# Designing a nanobody against an NlpC/P60 protein

The target is a bacterial protein of the NlpC/P60 family, possibly a single domain of it.

Target sequence: MVIDTALAQLGKPYVWAGAGPNVYDCSGLTQFAYRAAGITLPHSSRMQSTMGVPVDRAHLQPGDLVFYYSPVGHVGIYLGDGLMVHAPTSGDVVRVASIDMWGYNTARRLV

The starting binder is a 126-residue nanobody: DVQLVESGGGLVQAGGSLRLSCAASGFTISRSAMYWGRQAPGKGREWVSGIHLGNGNIAYASSVKGRFTISRDNAKNTLYLQMNNLKPEDTALYYCVKFIYSSSRGSLRPSIRIYWGQGTQVTVSS

A model of the two together, with the target as the first chain:
């Protein structure tokens, strides 16, 4: 549900403060996707980074949220095999990327 | 069970075109997401283009937008990447990736399997 909802947003533009259904920022995408599973997230990657249970990078499972920067300023949804779906930044679109981005911080499991 | 086999790579001069194919077996590609990635020698993997096969949404990396076109043939269970106006920087091993979801019937946990093709080499000479 969550992952299918997030991947269905492929190609939609990153717009700061976007939360769907047509445009997203990083935490807006996660908020939109988790709403499909009945879970309400705040529209803030920093706030999302304090929710659920912490997950070691070695134990990531599909659906976990992965967070970047210190202080936290970016979030994606883990897909497995080192991949995430995210809304990366202004001028870009919802797409798949490696979690091996600069600034990896923590991960959280909500379900 | 599930295999992805890429073909269509080769050597081509700058400005030329190639069409890559990713043939899938062991499943129907109707509700899943697929993408093309590439990896140049000594570099990390780069996402090139993706498609959500349930709704038809398509995305391209900025470096290829306007030159590459992703498409599909559901009858042949095949994903394509038409690459036009090729440049030396497009030289890479191109591979397809597929996500297969399970229905979440009694679980809130997301469930997904990821399948990787072996890749087909594209070399663009100047």
């Amino acid at each position: 549900m969550v992952i299918d909802t997030a991947l269905a947003q492929l190609g939609k533009p990153y717009v700061w403060a976007g939360a769907g259904p047509n445009v997203y920022d990083c935490s807006g995408l996660t908020q939109f996707a988790y709403r499909a599973a009945g879970i309400t997230l705040p529209h803030s990657s920093r706030m999302q980074s304090t929710m659920g249970v912490p997950v070691d990078r070695a134990h990531l499972q599909p659906g976990d949220l992965v967070f970047y920067y210190s202080p936290v300023g970016h979030v994606g949804i883990y897909l497995g095999d080192g991949l995430m779906v995210h809304a990366p930044t202004s001028g870009d679109v919802v797409r798949v990327a490696s979690i091996d981005m600069w600034g990896y911080n923590t991960a959280r499991r909500l379900v | 069970d599930v295999q992805l086999v890429e073909s269509g790579g080769g050597l081509v001069q700058a400005g030329g075109s190639l069409r890559l194919s990713c043939a899938a077996s062991g499943f129907t590609i109707s509700r899943s997401a697929m993408y093309w990635g590439r990896q140049a020698p000594g570099k990390g993997r780069e996402w090139v283009s993706g498609i959500h096969l349930g709704n038809g949404n398509i995305a391209y990396a900025s470096s290829v937008k306007g030159r590459f076109t992703i498409s599909r043939d559901n009858a042949k269970n095949t994903l394509y990447l038409q690459m036009n106006n090729l440049k030396p920087e497009d030289t890479a091993l191109y591979y397809c990736v597929k996500f297969i979801y399970s229905s979440s019937r009694g679980s809130l946990r997301p469930s997904i399997r990821i399948y990787w093709g072996q890749g087909t080499q594209v070399t663009v000479s100047s």

Numbering runs sequentially along each chain, without an antibody scheme. The site spans the target's N-terminal helix, including I3, L7 and A8, strand residues L79, L83 and V96, and loop residues such as L10, P62 and D81.

All structures and binding changes here are computed predictions, unconfirmed by measurement. Each design edits the best binder so far, called the reference, and is compared with it. Residues belong to the binder unless marked as the target's.

## Design 1

Problem: How does R105→P affect recognition of the target?

Solution: Predicted recognition is essentially the same, so the reference stays. Neither arginine nor proline at this CDR3 position makes steady target contact, which may explain why losing the charge matters little.

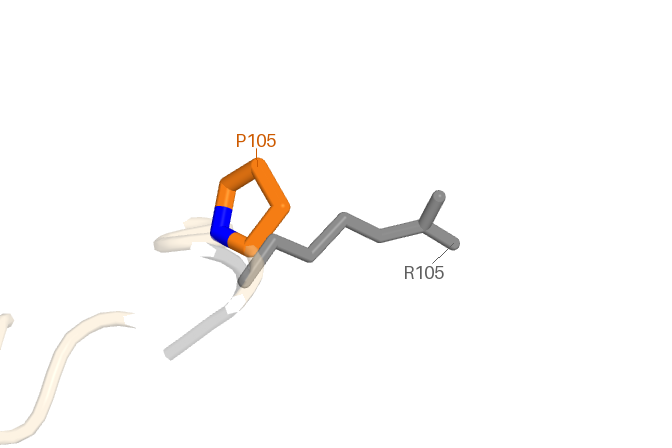
R105→P has no target residue near enough to draw; close-ups show old side chains in gray, new ones in orange and target residues in blue. The close-ups each come from a single predicted structure, whose polar contacts are dashed; the text goes by what most predictions agree on, which may be fewer bonds.

## Design 2

Problem: Rank H52→N/I112→L against the reference: which binds more strongly?

Solution: The reference is predicted to bind far more strongly. In it, H52 in CDR2 rests against target L7 and A8, and I112 in CDR3 against target I3 and P62. The variant has no reliable placement. Losing the ring or shifting the side-chain branch could each spoil a fit.

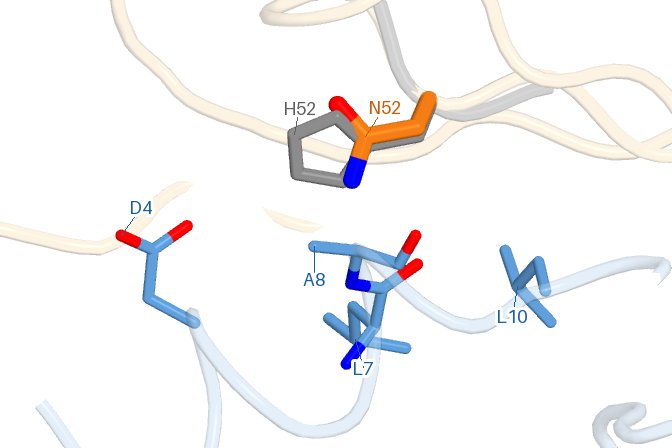
H52→N with target D4, L7, A8 and L10.

## Design 3

Problem: Does A33→L/A59→Q make the binder less effective?

Solution: Yes, it is predicted to be far less effective. A33 in CDR1 contacts target L7, while A59 in CDR2 grazes target L10, G11, V93 and V94. Both replacements are much larger, so crowding is plausible, but the modelled complex is too uncertain to blame either.

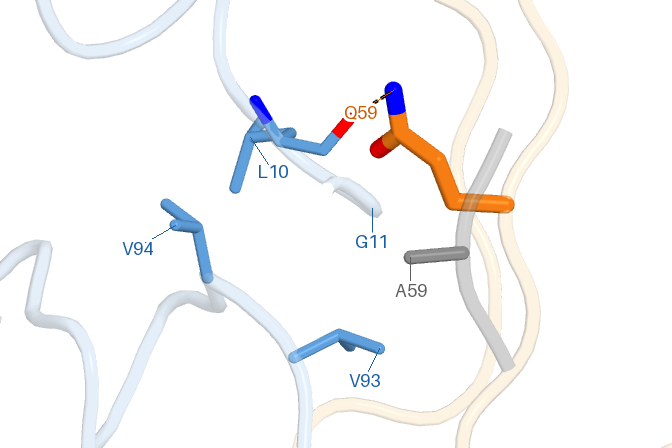
A59→Q with target L10, G11, V93 and V94.

## Design 4

Problem: What would you expect from F99→M/I112→W?

Solution: Expect much weaker binding. Both sit in CDR3, where F99 covers a hydrophobic patch of target L7, L79, L83 and V96, and I112 meets target I3 and P62. No dependable binding geometry emerges. Flexible methionine may replace the ring poorly, or tryptophan may be too bulky.

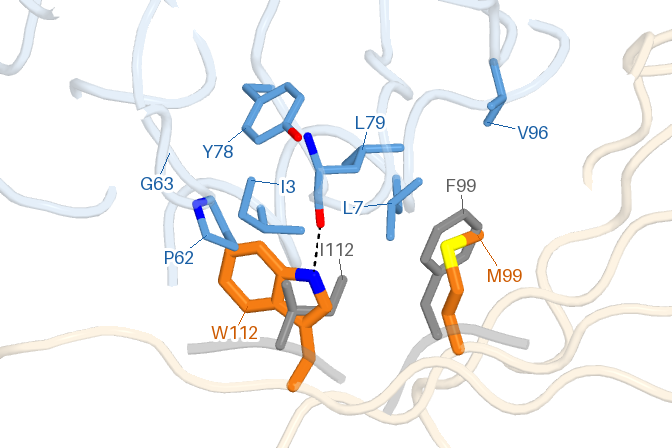
F99→M/I112→W with target residues including I3, L7, P62, L79 and V96.

## Design 5

Problem: Is I100→V/S111→N predicted to bind more strongly?

Solution: Yes, the prediction is stronger binding, and this becomes the reference. Neither CDR3 position has steady target contact before or after, and Y101 even loses its contact with target L7. The contacts do not explain the gain, and neither edit can be credited alone.

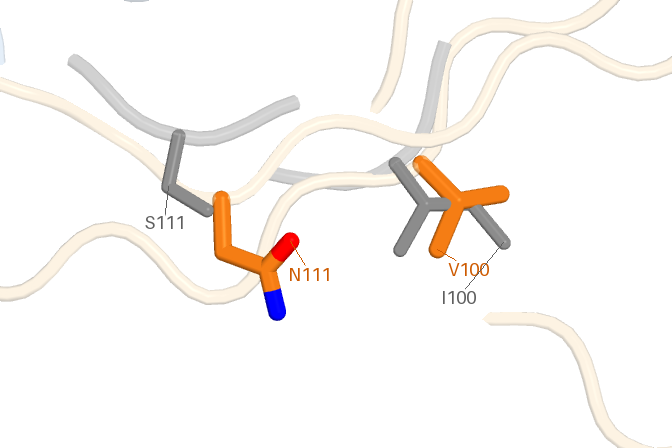
I100→V/S111→N, with no target residue near enough to draw.

## Design 6

Problem: What does R109→Y do to recognition?

Solution: Predicted recognition suffers, so the edit is dropped. The binder's R109, in CDR3, lies near the target's own R109. Tyrosine removes that pairing of positive charges and rests against target V111. Both changes sound helpful, so the contacts leave the loss unexplained.

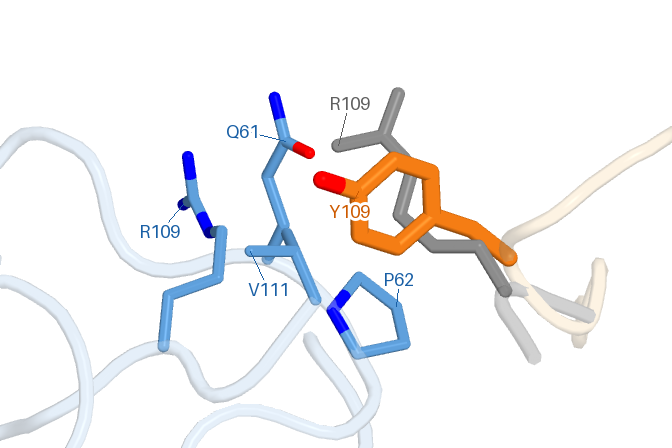
R109→Y with target Q61, P62, R109 and V111.

## Design 7

Problem: Which binds more strongly, R105→P/L108→I or the reference?

Solution: Neither; they look equivalent in the prediction, and the reference stays. In CDR3, position 105 again has no steady contact. Isoleucine gives up L108's contact with target A37, while Y101 regains target L7. The leucine contact seems dispensable, or its loss is offset.

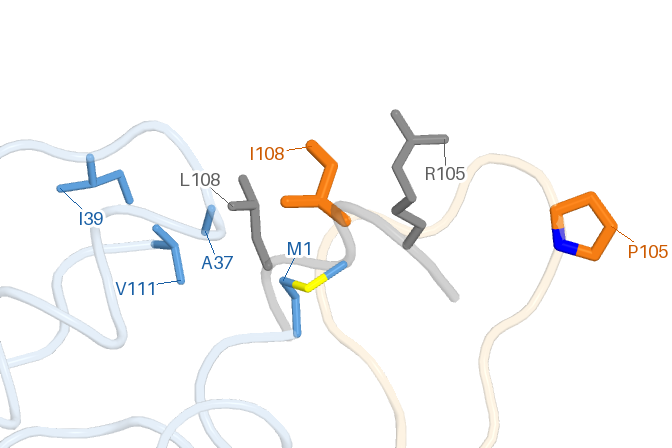
R105→P/L108→I with target M1, A37, I39 and V111.

## Design 8

Problem: Does S107→G/R109→P render the binder less effective?

Solution: Yes, far less effective, according to the prediction. Position 107 has no steady contact either way, and proline leaves the target's R109 without gaining another partner. Glycine loosens a backbone and proline constrains it, so a distorted CDR3 is one possible cause.

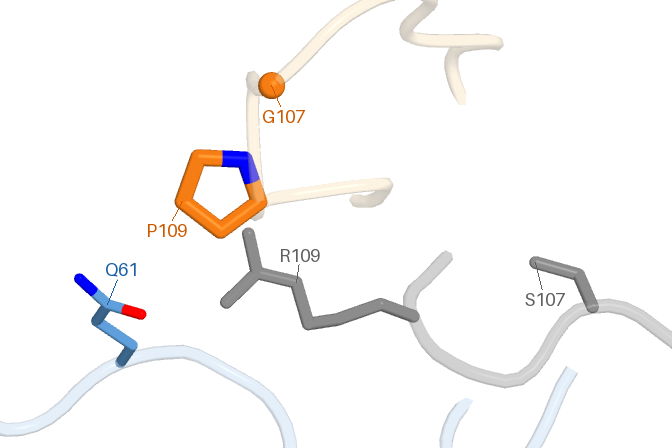
S107→G/R109→P near target Q61, with the old binder laid onto the new pose.

## Design 9

Problem: What would you expect if N55→F/R109→W were applied?

Solution: Expect much weaker binding. N55 in CDR2 hydrogen-bonds to the backbone of target A8, whereas phenylalanine can only lean on that residue. Tryptophan trades the nearby like charge for contacts with target V2, Y34, A37 and V111. That added packing does not rescue the pair; the lost bond is one suspect.

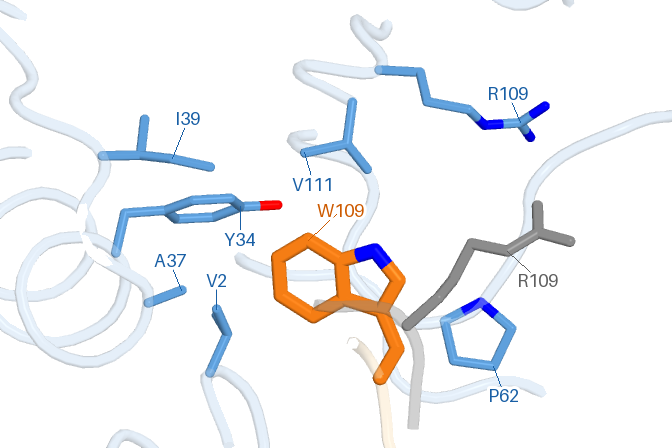
R109→W with target residues including V2, Y34, A37 and V111.

## Design 10

Problem: Is the G50→N variant predicted to bind more strongly?

Solution: No, it is predicted to bind far more weakly. G50 in CDR2 only brushes target L10, and asparagine presses against it. A polar amide probably suits this tight, hydrophobic space poorly, so closer contact brings no benefit.

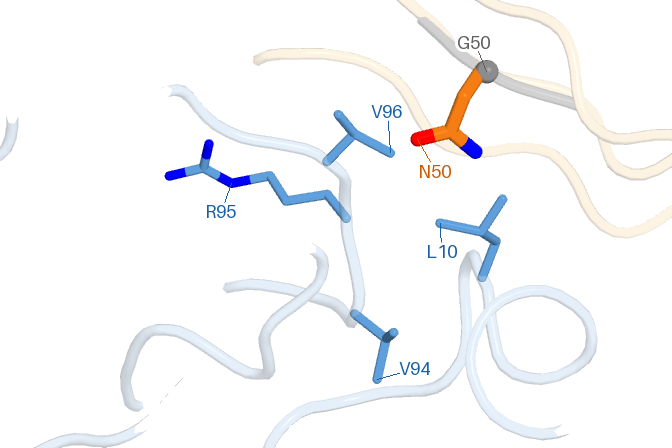
G50→N with target L10, V94, R95 and V96.

## Design 11

Problem: How does Y35→E/S103→Y affect recognition?

Solution: Predicted recognition suffers badly. Y35 in CDR1 lies against target L83 and V96, while S103 in CDR3 skims target M1. The variant cannot be placed with confidence. Burying glutamate's charge against hydrophobic residues would be costly, though the new tyrosine may also contribute.

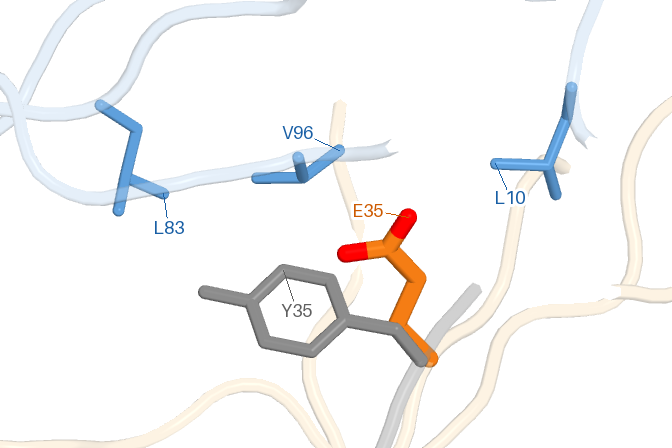
Y35→E with target L10, L83 and V96, the variant laid onto the earlier design's pose.

## Design 12

Problem: Rank A33→V against the reference: which binds more strongly?

Solution: The variant is predicted to be stronger and becomes the reference. Alanine at this CDR1 position contacts target L7; valine reaches both target L7 and L10. Y101 also regains target L7, while H52 loses it. A small branched side chain seems to fill spare hydrophobic space, which the longer leucine in design 3 may have overfilled.

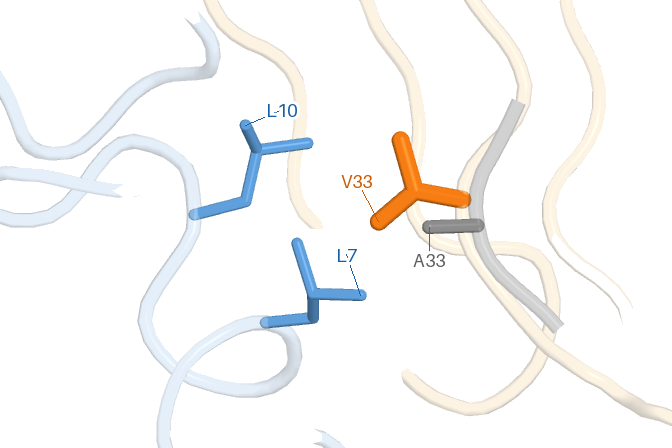
A33→V with target L7 and L10.

## Design 13

Problem: Does H52→N make the binder less effective?

Solution: Yes, it is predicted to be far less effective. The CDR2 histidine sits against target A8, but asparagine only grazes target L7, A8 and L10, and A59 loses its contact with target L10. The smaller side chain probably fits the helix loosely. This edit alone might also explain design 2.

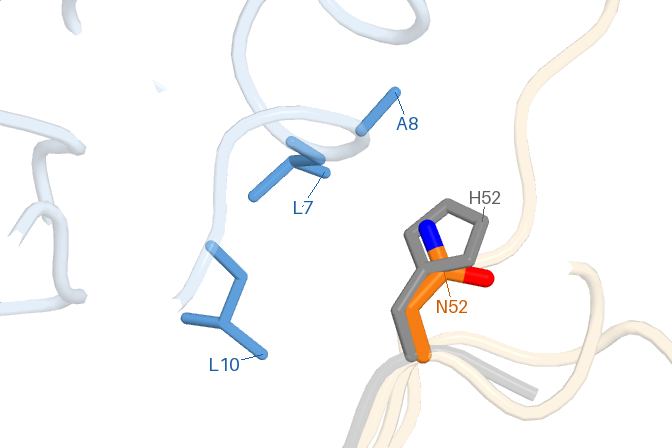
H52→N with target L7, A8 and L10.

## Design 14

Problem: What would you expect from H52→Y/R109→Y?

Solution: Expect much weaker binding. In the reference, H52 contacts target A8 and R109 lies against the target's R109; the variant finds no trustworthy placement. R109→Y was already unfavorable in design 6. The larger ring at 52 may add a poor fit, but its effect is not isolated.

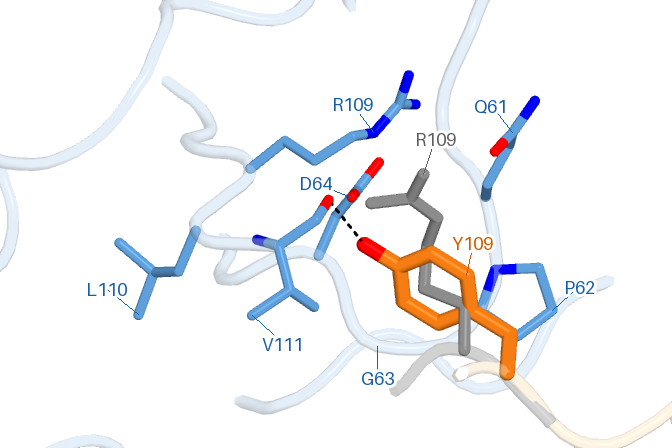
R109→Y with target residues including Q61, P62, R109 and V111.

## Design 15

Problem: Is I114→T predicted to bind more strongly?

Solution: No, predicted binding is far weaker. I114 in CDR3 contacts target G80, D81 and L83. Threonine keeps only target D81, hydrogen-bonding to it, while framework W116 loses its own bond to that residue. H52 regains target L7, but trading nonpolar coverage for a relocated hydrogen bond seems a poor exchange.

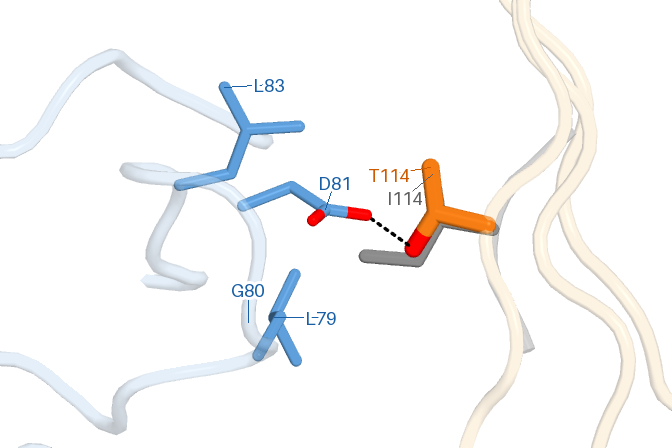
I114→T with target L79, G80, D81 and L83.

## Design 16

Problem: What effect does F99→W have on recognition?

Solution: Predicted recognition suffers greatly. The CDR3 phenylalanine nestles among target L7, L79, L83 and V96, and with tryptophan no convincing complex forms in the model. Together with design 4, this suggests that the patch needs a particular size and shape as well as hydrophobicity.

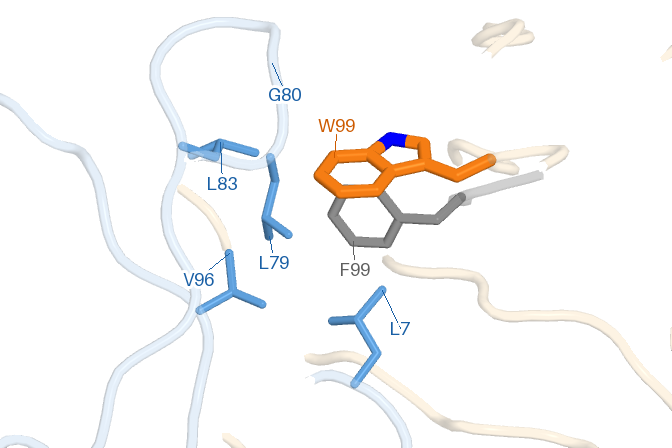
F99→W with target L7, L79, G80, L83 and V96.

## Design 17

Problem: Which binds more strongly, G106→I or the reference?

Solution: Neither; their predicted binding is equivalent, and the reference stays. This CDR3 position makes no steady target contact with either residue, so the added bulk presumably has room but no partner.

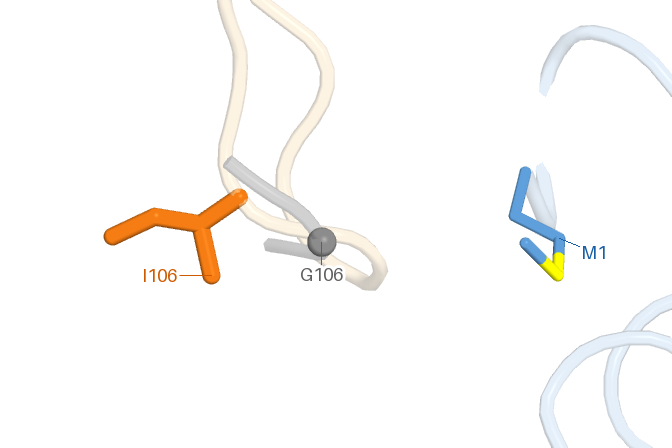
G106→I near target M1.

## Design 18

Problem: Does G50→R/I112→R render the binder less effective?

Solution: Yes, far less effective in the prediction, which gives no reliable pose. G50 in CDR2 lies just beside target L10, and I112 in CDR3 rests on target I3 and P62. Both edits bring long, charged side chains to nonpolar surfaces, so either could be responsible.

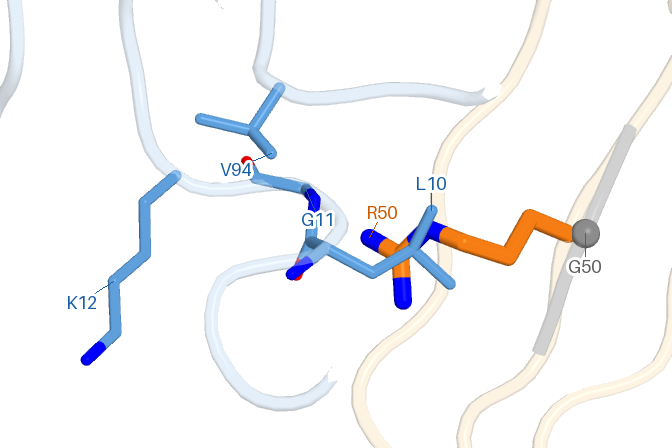
G50→R with target L10, G11, K12 and V94, the variant laid onto the earlier design's pose.

## What this target wants from a binder

The best binder is design 12, carrying A33→V/I100→V/S111→N. It is predicted to bind far better than the start, with a confidently modelled interface.

Final sequence: DVQLVESGGGLVQAGGSLRLSCAASGFTISRSVMYWGRQAPGKGREWVSGIHLGNGNIAYASSVKGRFTISRDNAKNTLYLQMNNLKPEDTALYYCVKFVYSSSRGSLRPNIRIYWGQGTQVTVSS

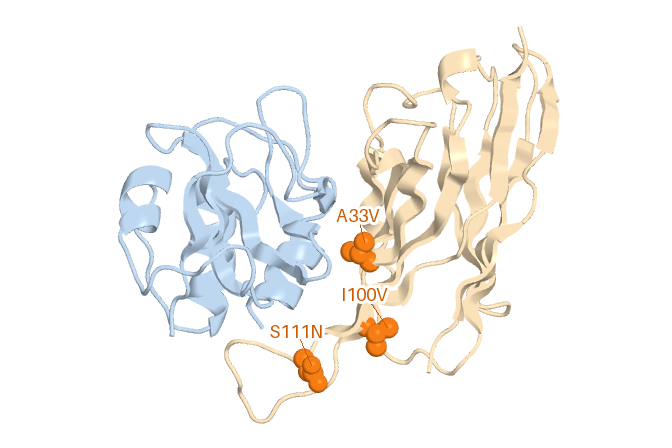
The whole final complex, with the target pale blue, the binder pale orange and side chains that differ from the start as orange spheres.

The predictions favor closely fitted hydrophobic side chains: compact V33 against target L7 and L10, phenylalanine at 99 among target L7, L79, L83 and V96, and isoleucine at 114 against target G80, D81 and L83. Y35 and framework W47 add aromatic contact around target V96, and I112 covers target I3 and P62, although none of these three was edited alone.

Along the target's helix, the predictions favor histidine at 52. The best design also keeps hydrogen bonds from N55 and N57 to the target backbone at A8, and from W116 to target D81. It retains R109 despite the neighboring positive charge, and V100 and N111 as a pair whose benefit is unexplained.

Positions 105, 106 and 108 appear tolerant of the edits tried. The predictions argue against adding a side chain at G50, enlarging F99, shrinking H52 or placing polar and charged groups on the hydrophobic surface, even when an edit creates a new contact.